The starting design is an 83-residue helical minibinder against CheW, a purine-binding chemotaxis protein from Cytophagales.

Target: METASVSGAYLTFLLGDEKFAVHVDNVQEVVELNQITKVPNTPDYMLGIINLRGRVLPLLDTRLKLGLPAGERTSKNRILILEIAEADEKTIQIGAIVDVAREVVEINMQQIQKPADIDSYRHSTPVTGIVNNQGDITMIIDINKVFSTADISIVNEF

Starting binder: MTLKEFAELIVKKFPEVPEEYTDELEKLMRKAGIKEITPEQVERIKSGRSIPPEIMIKIAKEGKKRGGPFKEIAELLLALNRQ

In silico complex, binder last:
């Protein structure tokens, strides 16, 4: 489901000092960081697998997928359980660790500025818009441009 | 704290929400699978008038799914949560 840059409910979150938002339709739930089972010989952004009430899900590092430096684990970390697109209108679920899950808020389309396509060399970008709330910048992202089924191929074989 | 007590707390903190919605909000939270309310979640409502994101997501999604008065309550809370 592609719901980025439309009016609706958004979950805001932090990666370091930067504020992001994702449409709630793509977020199944927000959970606390749990025990991570490491999977050997995987990319650095593949943190491992987690058990969510009996379901095994891959856990990915959202910072690393967005090209940001890795962060420290704290008690404020949360896992976003995201639904990402797969072929034939199907979705799969992944866990994406974030530094802080902030708020679920309504964002109107009139508040959203679309990024100019001026700097294609720096932005092969999942950012589909920005909200400037009195100087407080929030970047709206399309999680289907951040995460893909290729990111979880090793876990999918189980 | 019980789901009923938490619903009462939310309605008290958001006076724009009619008091008669308390029972429906409790039902919505139960249908959304919310079972326990932590002290941190209670404090967030009391101190900042902000519904914890892990709860607000469940309310929003379940309200949208079920429609009717559940959807109305969820949309009202979403509109107010930033205040």
């Amino acid at each position: 489901m592609e719901t980025a840059s439309v009016s609706g409910a958004y979950l805001t979150f932090l990666l370091g000092d930067e504020k992001f938002a994702v449409h709630v339709d793509n977020v199944q739930e927000v959970v606390e960081l749990n025990q991570i089972t490491k999977v050997p010989n995987t990319p650095d952004y593949m943190l491992g697998i987690i058990n969510l009430r009996g379901r095994v899900l891959p856990l990915l590092d959202t910072r690393l997928k967005l090209g940001l430096p890795a962060g420290e684990r704290t008690s404020k970390n949360r896992i976003l359980i995201l639904e990402i697109a797969e072929a034939d209108e199907k979705t799969i679920q992944i866990g994406a660790i974030v530094d802080v899950a902030r708020e679920v808020v309504e964002i109107n389309m009139q508040q959203i500025q679309k990024p100019a396509d001026i700097d294609s060399y720096r932005h092969s970008t999942p950012v589909t818009g920005i909200v400037n709330n009195q100087g407080d910048i929030t970047m709206i992202i399309d999680i289907n441009k951040v995460f893909s089924t290729a990111d979880i191929s090793i876990v999918n074989e189980f | 704290m019980t789901l009923k007590e938490f619903a009462e707390l939310i309605v008290k903190k958001f006076p724009e929400v009619p008091e008669e919605y308390t029972d429906e909000l409790e039902k919505l939270m139960r249908k959304a699978g919310i079972k326990e309310i932590t002290p941190e979640q209670v404090e967030r409502i009391k101190s900042g008038r902000s519904i914890p994101p892990e709860i607000m997501i469940k309310i929003a999604k379940e309200g949208k799914k079920r429609g009717g008065p559940f959807k109305e309550i969820a949309e009202l809370l979403l509109a107010l949560n930033r205040q």

Every structure and outcome here reflects a computer prediction of the interface, not an experiment.

The binder's fourth helix lies against the target's strands, with Pro53, Met56 and Ile57 covering a largely nonpolar patch around target Val104. Binder Lys61 and Arg44 hydrogen-bond to the target backbone, and Lys64 pairs with target Asp25. The fifth helix and tail rest near target Ala9 and Val105.

Each mutant is built from and compared with the reference, the best design so far. Replacements are always in the binder.

## Mutant 1

What do K61Y and N81F do to the starting design?

Result: The pair is predicted to be deleterious and is dropped. Tyr61 gains a hydrogen bond to target Glu83 but gives up lysine's bonds to the backbone of target Val24 and Val27. Phe81 likewise loses asparagine's bond to target Val104. Losing these backbone anchors may explain the decline.

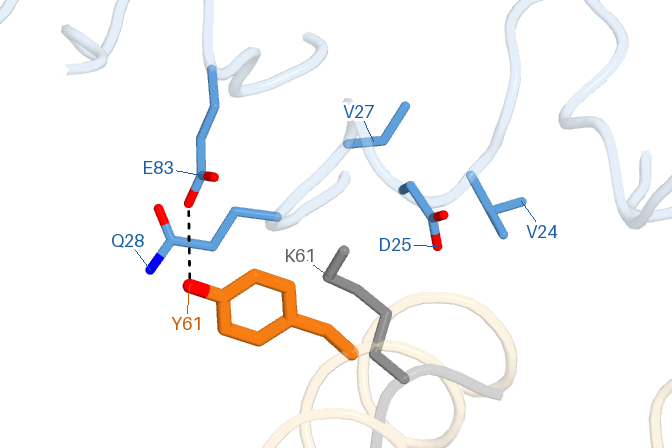
K61Y beside target Val24, Val27, Gln28 and Glu83, with the old side chain gray, the new one orange and target residues blue. Each close-up shows one of several predicted models, with close polar atoms joined by dashes; a bond that most other predictions lack is treated as absent in the text.

## Mutant 2

How do Y21K, I57L and Q83L fare?

Result: This mutant scores above the reference and takes its place. Where Gln83 had no stable partner, Leu83 settles against target Val105, Ile107, Val131 and Thr138, and the tail forms backbone hydrogen bonds with target Glu106. Leu57 trades target Leu11 and Val104 for Val24 and Glu29, while position 21 stays off the interface. Anchoring the tail is a plausible cause, though no replacement is isolated.

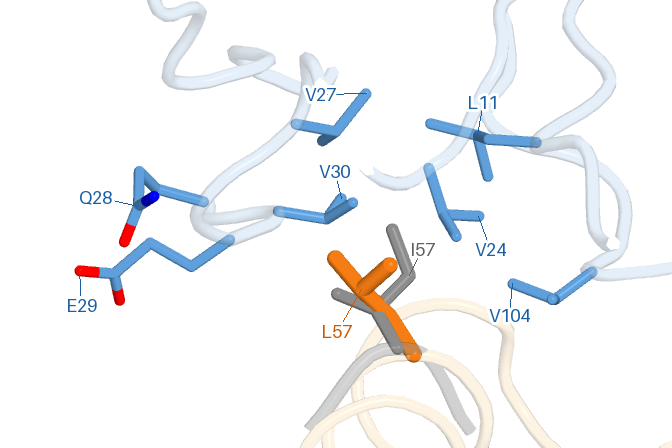
I57L among target Leu11, Val24, Val27, Glu29 and Val104.

## Mutant 3

What follows from L57I with R82Q?

Result: The prediction is neutral, so the reference stands. Ile57 returns to target Leu11 and Val104, and position 82 still only grazes the target. Either aliphatic side chain seems acceptable at 57, which points toward Leu83 for the earlier gain.

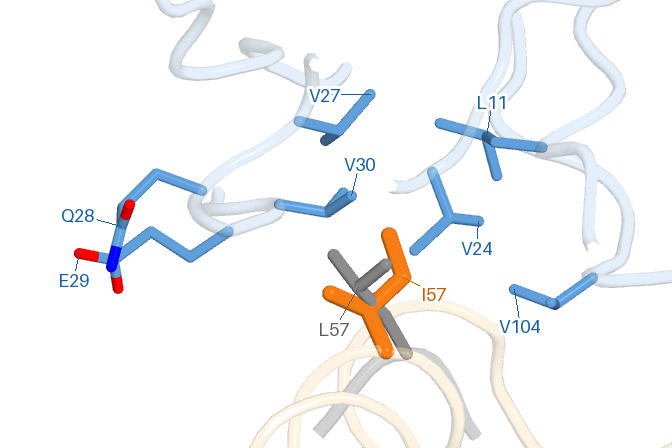
L57I among target Leu11, Val24, Val27, Glu29 and Val104.

## Mutant 4

How does the binder respond to L57Y and R82H?

Result: It scores far below the reference. Tyr57 meets target Glu29 and Val30 but abandons Val24 and Val27. His82 remains marginal, and Leu83 loses its backbone bond to target Glu106. A bulky ring with a polar tip may fit the valine patch poorly.

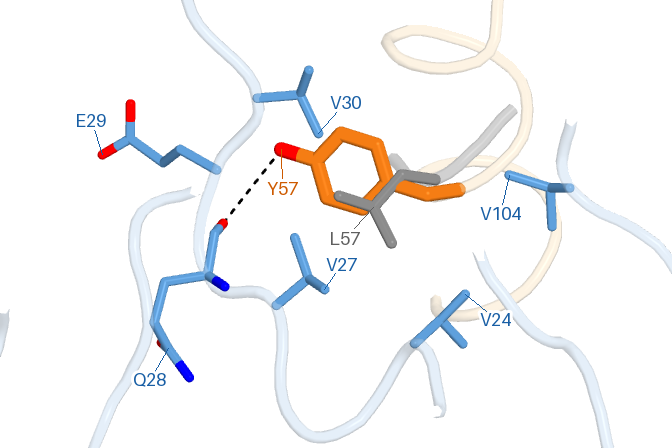
L57Y near target Val24, Val27, Glu29 and Val30.

## Mutant 5

What is the effect of A79S and N81M?

Result: Together they are predicted to be beneficial, and both are carried forward. Ser79 newly brushes target Glu106. Met81 keeps asparagine's contact with target Val105 and its backbone bond to Glu106. Methionine may be a better nonpolar neighbor for valine, but the contacts change too little to explain the gain.

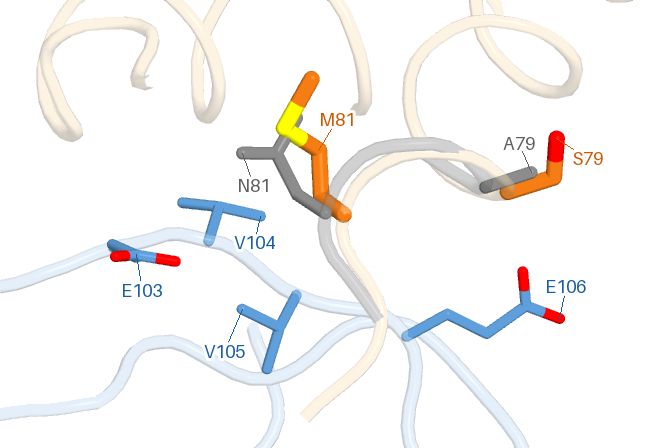
N81M and A79S along target Glu103, Val104, Val105 and Glu106.

## Mutant 6

Where do E40D, R44D and L83W leave the design?

Result: The mutant scores below the reference. Asp40 escapes the like charge of target Glu32, but Asp44 loses arginine's bond to the backbone of target Arg102. Trp83 retains leucine's partners and adds target Thr12, while Met81 lets go of target Val105 and Glu106. The losses may outweigh the larger ring's reach.

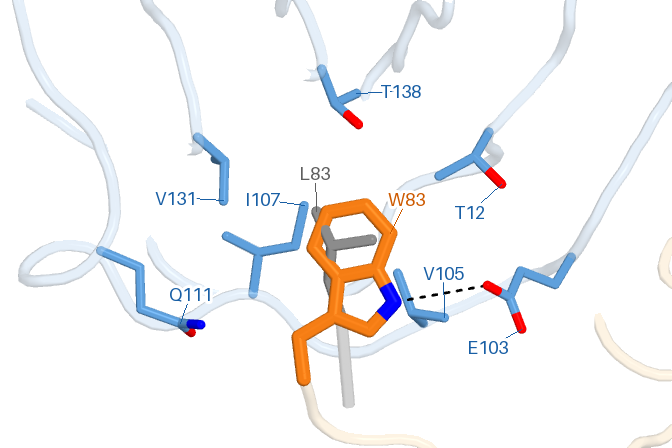
L83W against target Thr12, Val105, Ile107, Val131 and Thr138.

## Mutant 7

What happens with T2E and E26D?

Result: The score is about level, and neither is kept. Neither position holds a lasting target contact before or after replacement.

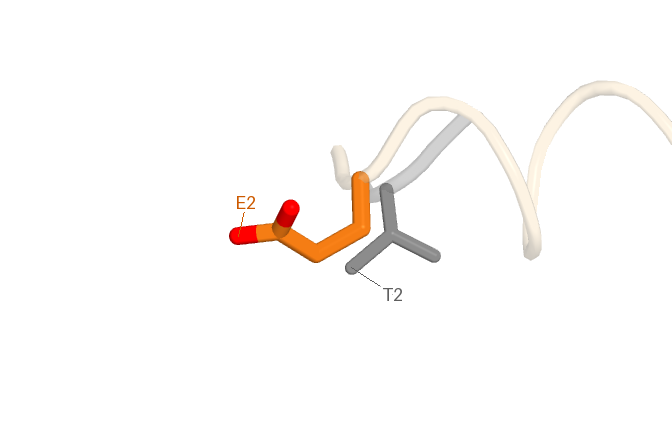
T2E, with no target residue close enough to draw.

## Mutant 8

How do E54Q and K61E compare with the reference?

Result: They are predicted to be strongly deleterious. Gln54 sits more firmly on target Val30, but Glu61 loses the bonds to target Val24 and Val27, and Lys64 parts from target Asp25. A carboxylate cannot donate hydrogen bonds to backbone carbonyls as lysine does, and the nearby aspartate may repel it.

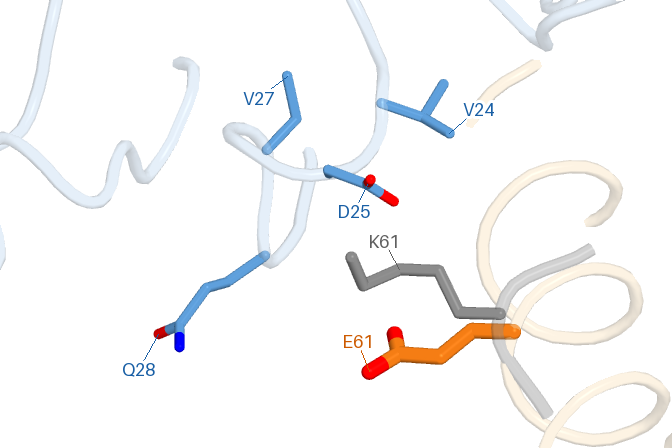
K61E beside target Val24, Asp25, Val27 and Gln28.

## Mutant 9

What comes of P53A, M56F and L57I?

Result: The trio scores far below the reference. Ala53 keeps target Glu103 but loses proline's contacts with Ala101 and Arg102. Phe56 and Ile57 both touch target Val104, which binder Leu78 leaves. Since isoleucine was tolerated earlier, the missing proline or the added bulk at 56 is the likelier cause.

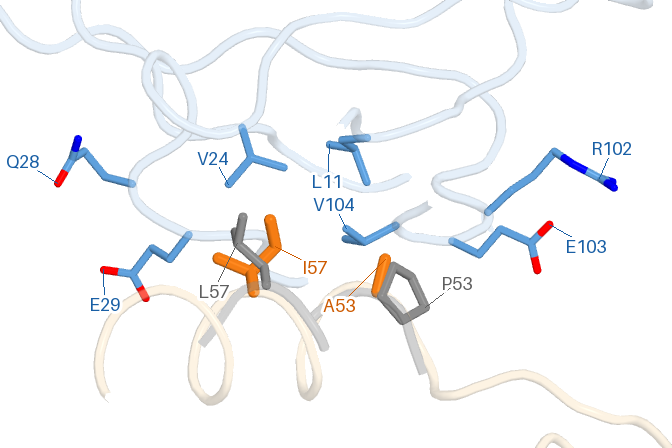
L57I and P53A near target Val24, Arg102, Glu103 and Val104.

## Mutant 10

How does a mutant with K64N, L78F and R82T perform?

Result: A large deleterious effect is predicted. Asn64 loses the salt bridge to target Asp25, Phe78 touches the same residues as leucine, and Thr82 stays peripheral. Leu83 also slips off target Thr138. The ring might disturb the tail, but the contacts single out no cause.

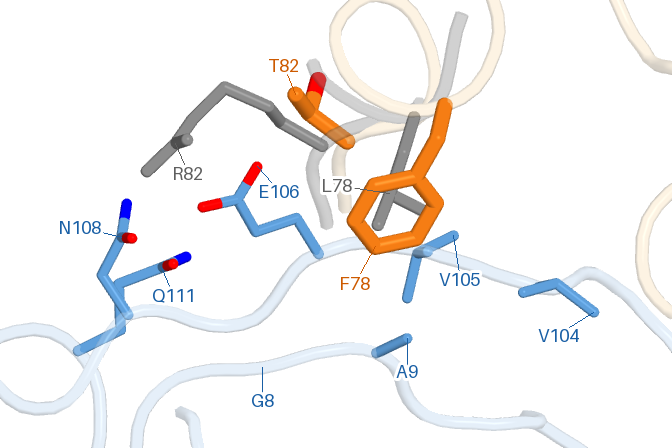
L78F and R82T near target Ala9, Val104, Val105 and Glu106.

## Mutant 11

What do K31L and K64R bring?

Result: They are predicted to be neutral, leaving the reference unchanged. Arg64 preserves the positive charge and the salt bridge to target Asp25, and position 31 remains outside the interface.

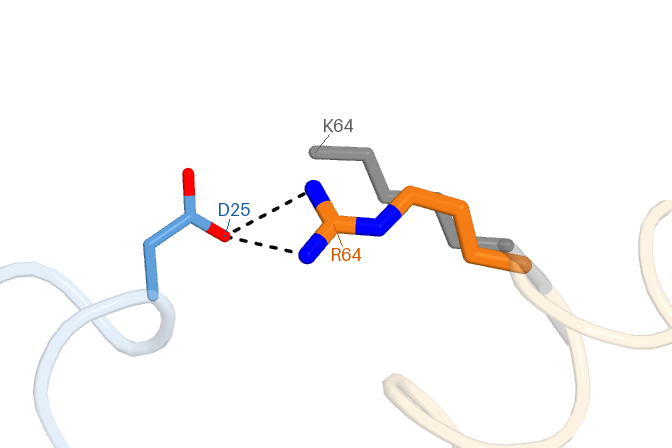
K64R beside target Asp25.

## Mutant 12

What happens when L57F, S79F and R82A are combined?

Result: The score falls far below the reference. Phe57 adds target Gln28 and Val30 to leucine's partners, yet binder positions 78, 79, 81 and 82 all lose contacts with target Glu106. As with tyrosine, a ring at 57 accompanies a loosened tail, although the other replacements could also be responsible.

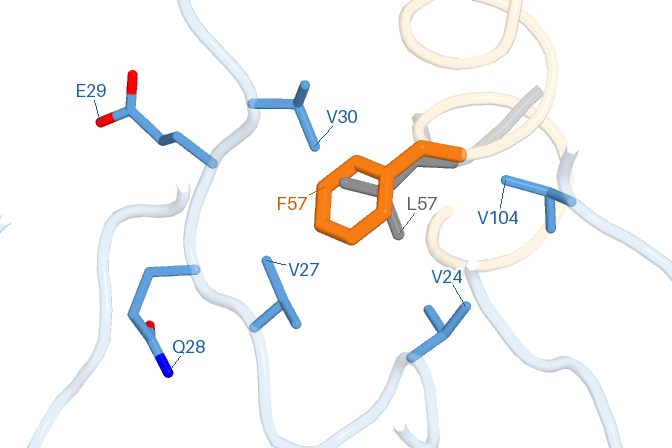
L57F among target Val24, Val27, Gln28, Glu29 and Val30.

## Mutant 13

How do E26D, I45L and K64R fare together?

Result: This mutant roughly ties the reference and is not kept. Positions 26 and 45 stay clear of the target. This time Arg64 does not hold the salt bridge to target Asp25, suggesting that the pairing is dispensable.

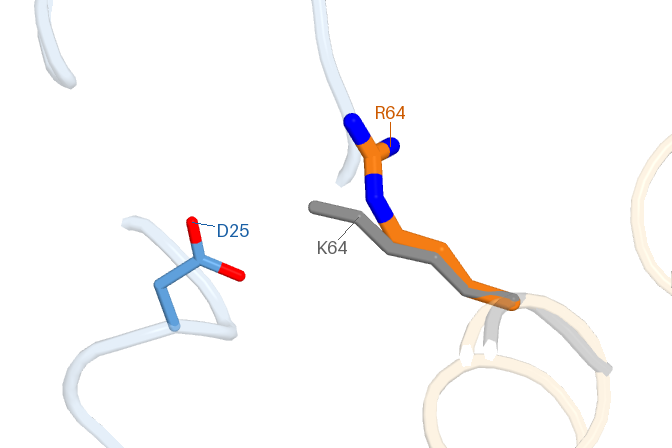
K64R and target Asp25.

## Mutant 14

What is the outcome of T2E with L76F?

Result: The pair is predicted to be neutral, and the reference remains. Neither position engages the target before or after. Leu83 gains a backbone hydrogen bond to target Gln111 without evident benefit.

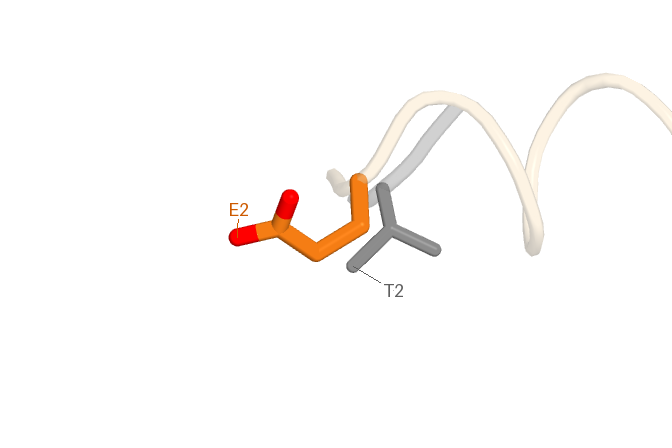
T2E, with no target residue within drawing range.

## Mutant 15

Where do A60I and K64R take the design?

Result: It scores above the reference and replaces it. Unlike alanine, Ile60 just reaches target Val104, though Leu78 loses that contact. Arg64 exchanges the salt bridge for glancing contacts with target Ala9 and Val24. Because earlier mutants carrying K64R were neutral, extra nonpolar bulk at 60 is the likelier contributor, but such light contacts explain little.

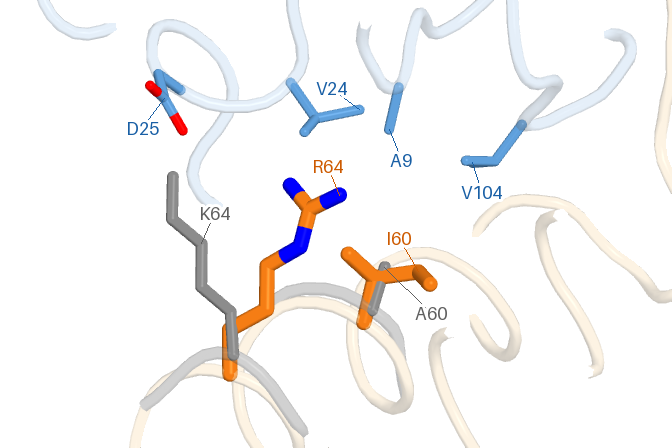
K64R and A60I near target Ala9, Val24, Asp25 and Val104.

## Mutant 16

What do E40R and E54R do?

Result: The combination is predicted to be deleterious. In the current reference Glu40 forms a salt bridge with target Arg78, so Arg40 puts like charges together. Arg54 trades packing against target Val30 for a bond to its backbone, and Met81 leaves target Val105. Charge repulsion is a plausible cause.

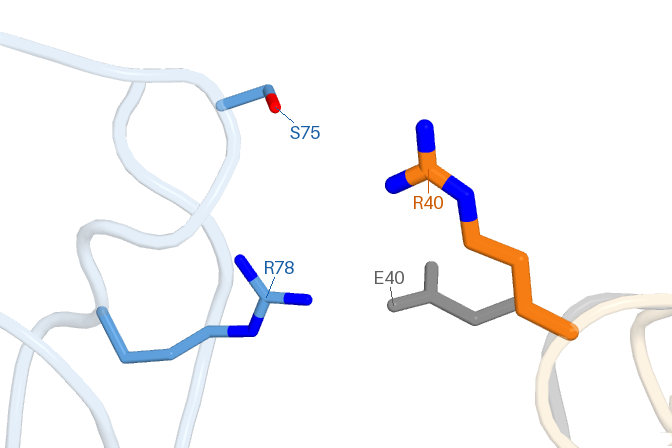
E40R beside target Ser75 and Arg78.

## Mutant 17

How does the binder respond to R44Y, P53Y and R64L?

Result: It scores far below the reference. Tyr44 bonds to target Glu103 instead of the Arg102 backbone, Tyr53 extends to target Val30 and Arg78, and Leu64 has no stable partner. The binder shifts, losing the Glu40 salt bridge and Leu57's contact with target Val27. Tyrosine may be too large for proline's place.

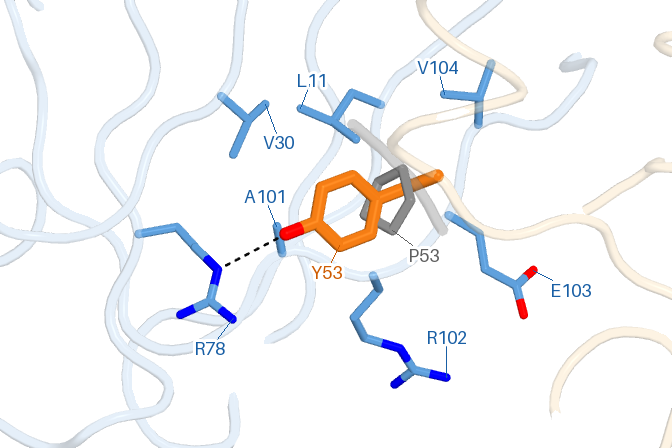
P53Y among target Val30, Arg78, Ala101, Arg102 and Glu103.

## What this target wants

The best design is mutant 15, which carries Y21K, I57L, A60I, K64R, A79S, N81M and Q83L. It scores far above the start, and its interface is confidently predicted.

Final binder: MTLKEFAELIVKKFPEVPEEKTDELEKLMRKAGIKEITPEQVERIKSGRSIPPEIMLKIIKEGRKRGGPFKEIAELLLSLMRL

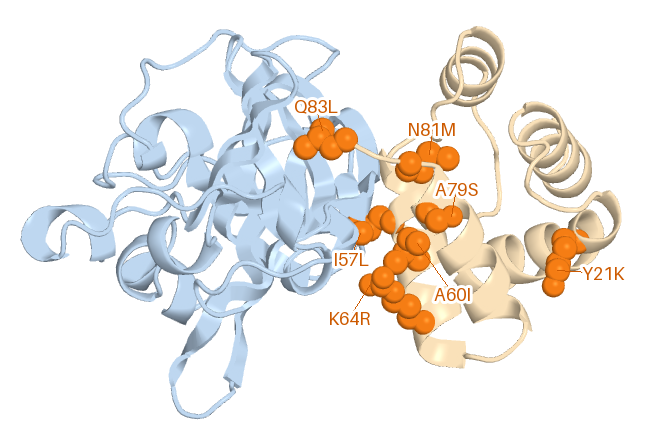
The final complex, with the target pale blue, the binder pale orange and side chains that differ from the start as orange spheres.

The predictions favor modestly sized nonpolar side chains on the fourth helix: Pro53 against target Ala101 to Glu103, Met56 and probably Ile60 by target Val104, and leucine or isoleucine at 57 over target Val27. They also favor Leu78 followed by a hydrophobic tail, with Met81 pairing its backbone with target Glu106 and Leu83 covering target Val105, Ile107, Val131 and Thr138.

Around these, the preferred polar residues are the hydrogen-bond donors Lys61 and Arg44, both reaching the target backbone, and the acidic Glu40 opposite target Arg78. The salt bridge from position 64 appears optional.

Because replacements came in groups, individual preferences remain inferences. With that caution, the predictions favor avoiding aromatic rings at these interface positions, especially 57, and charge reversals at 40, 44 and 61.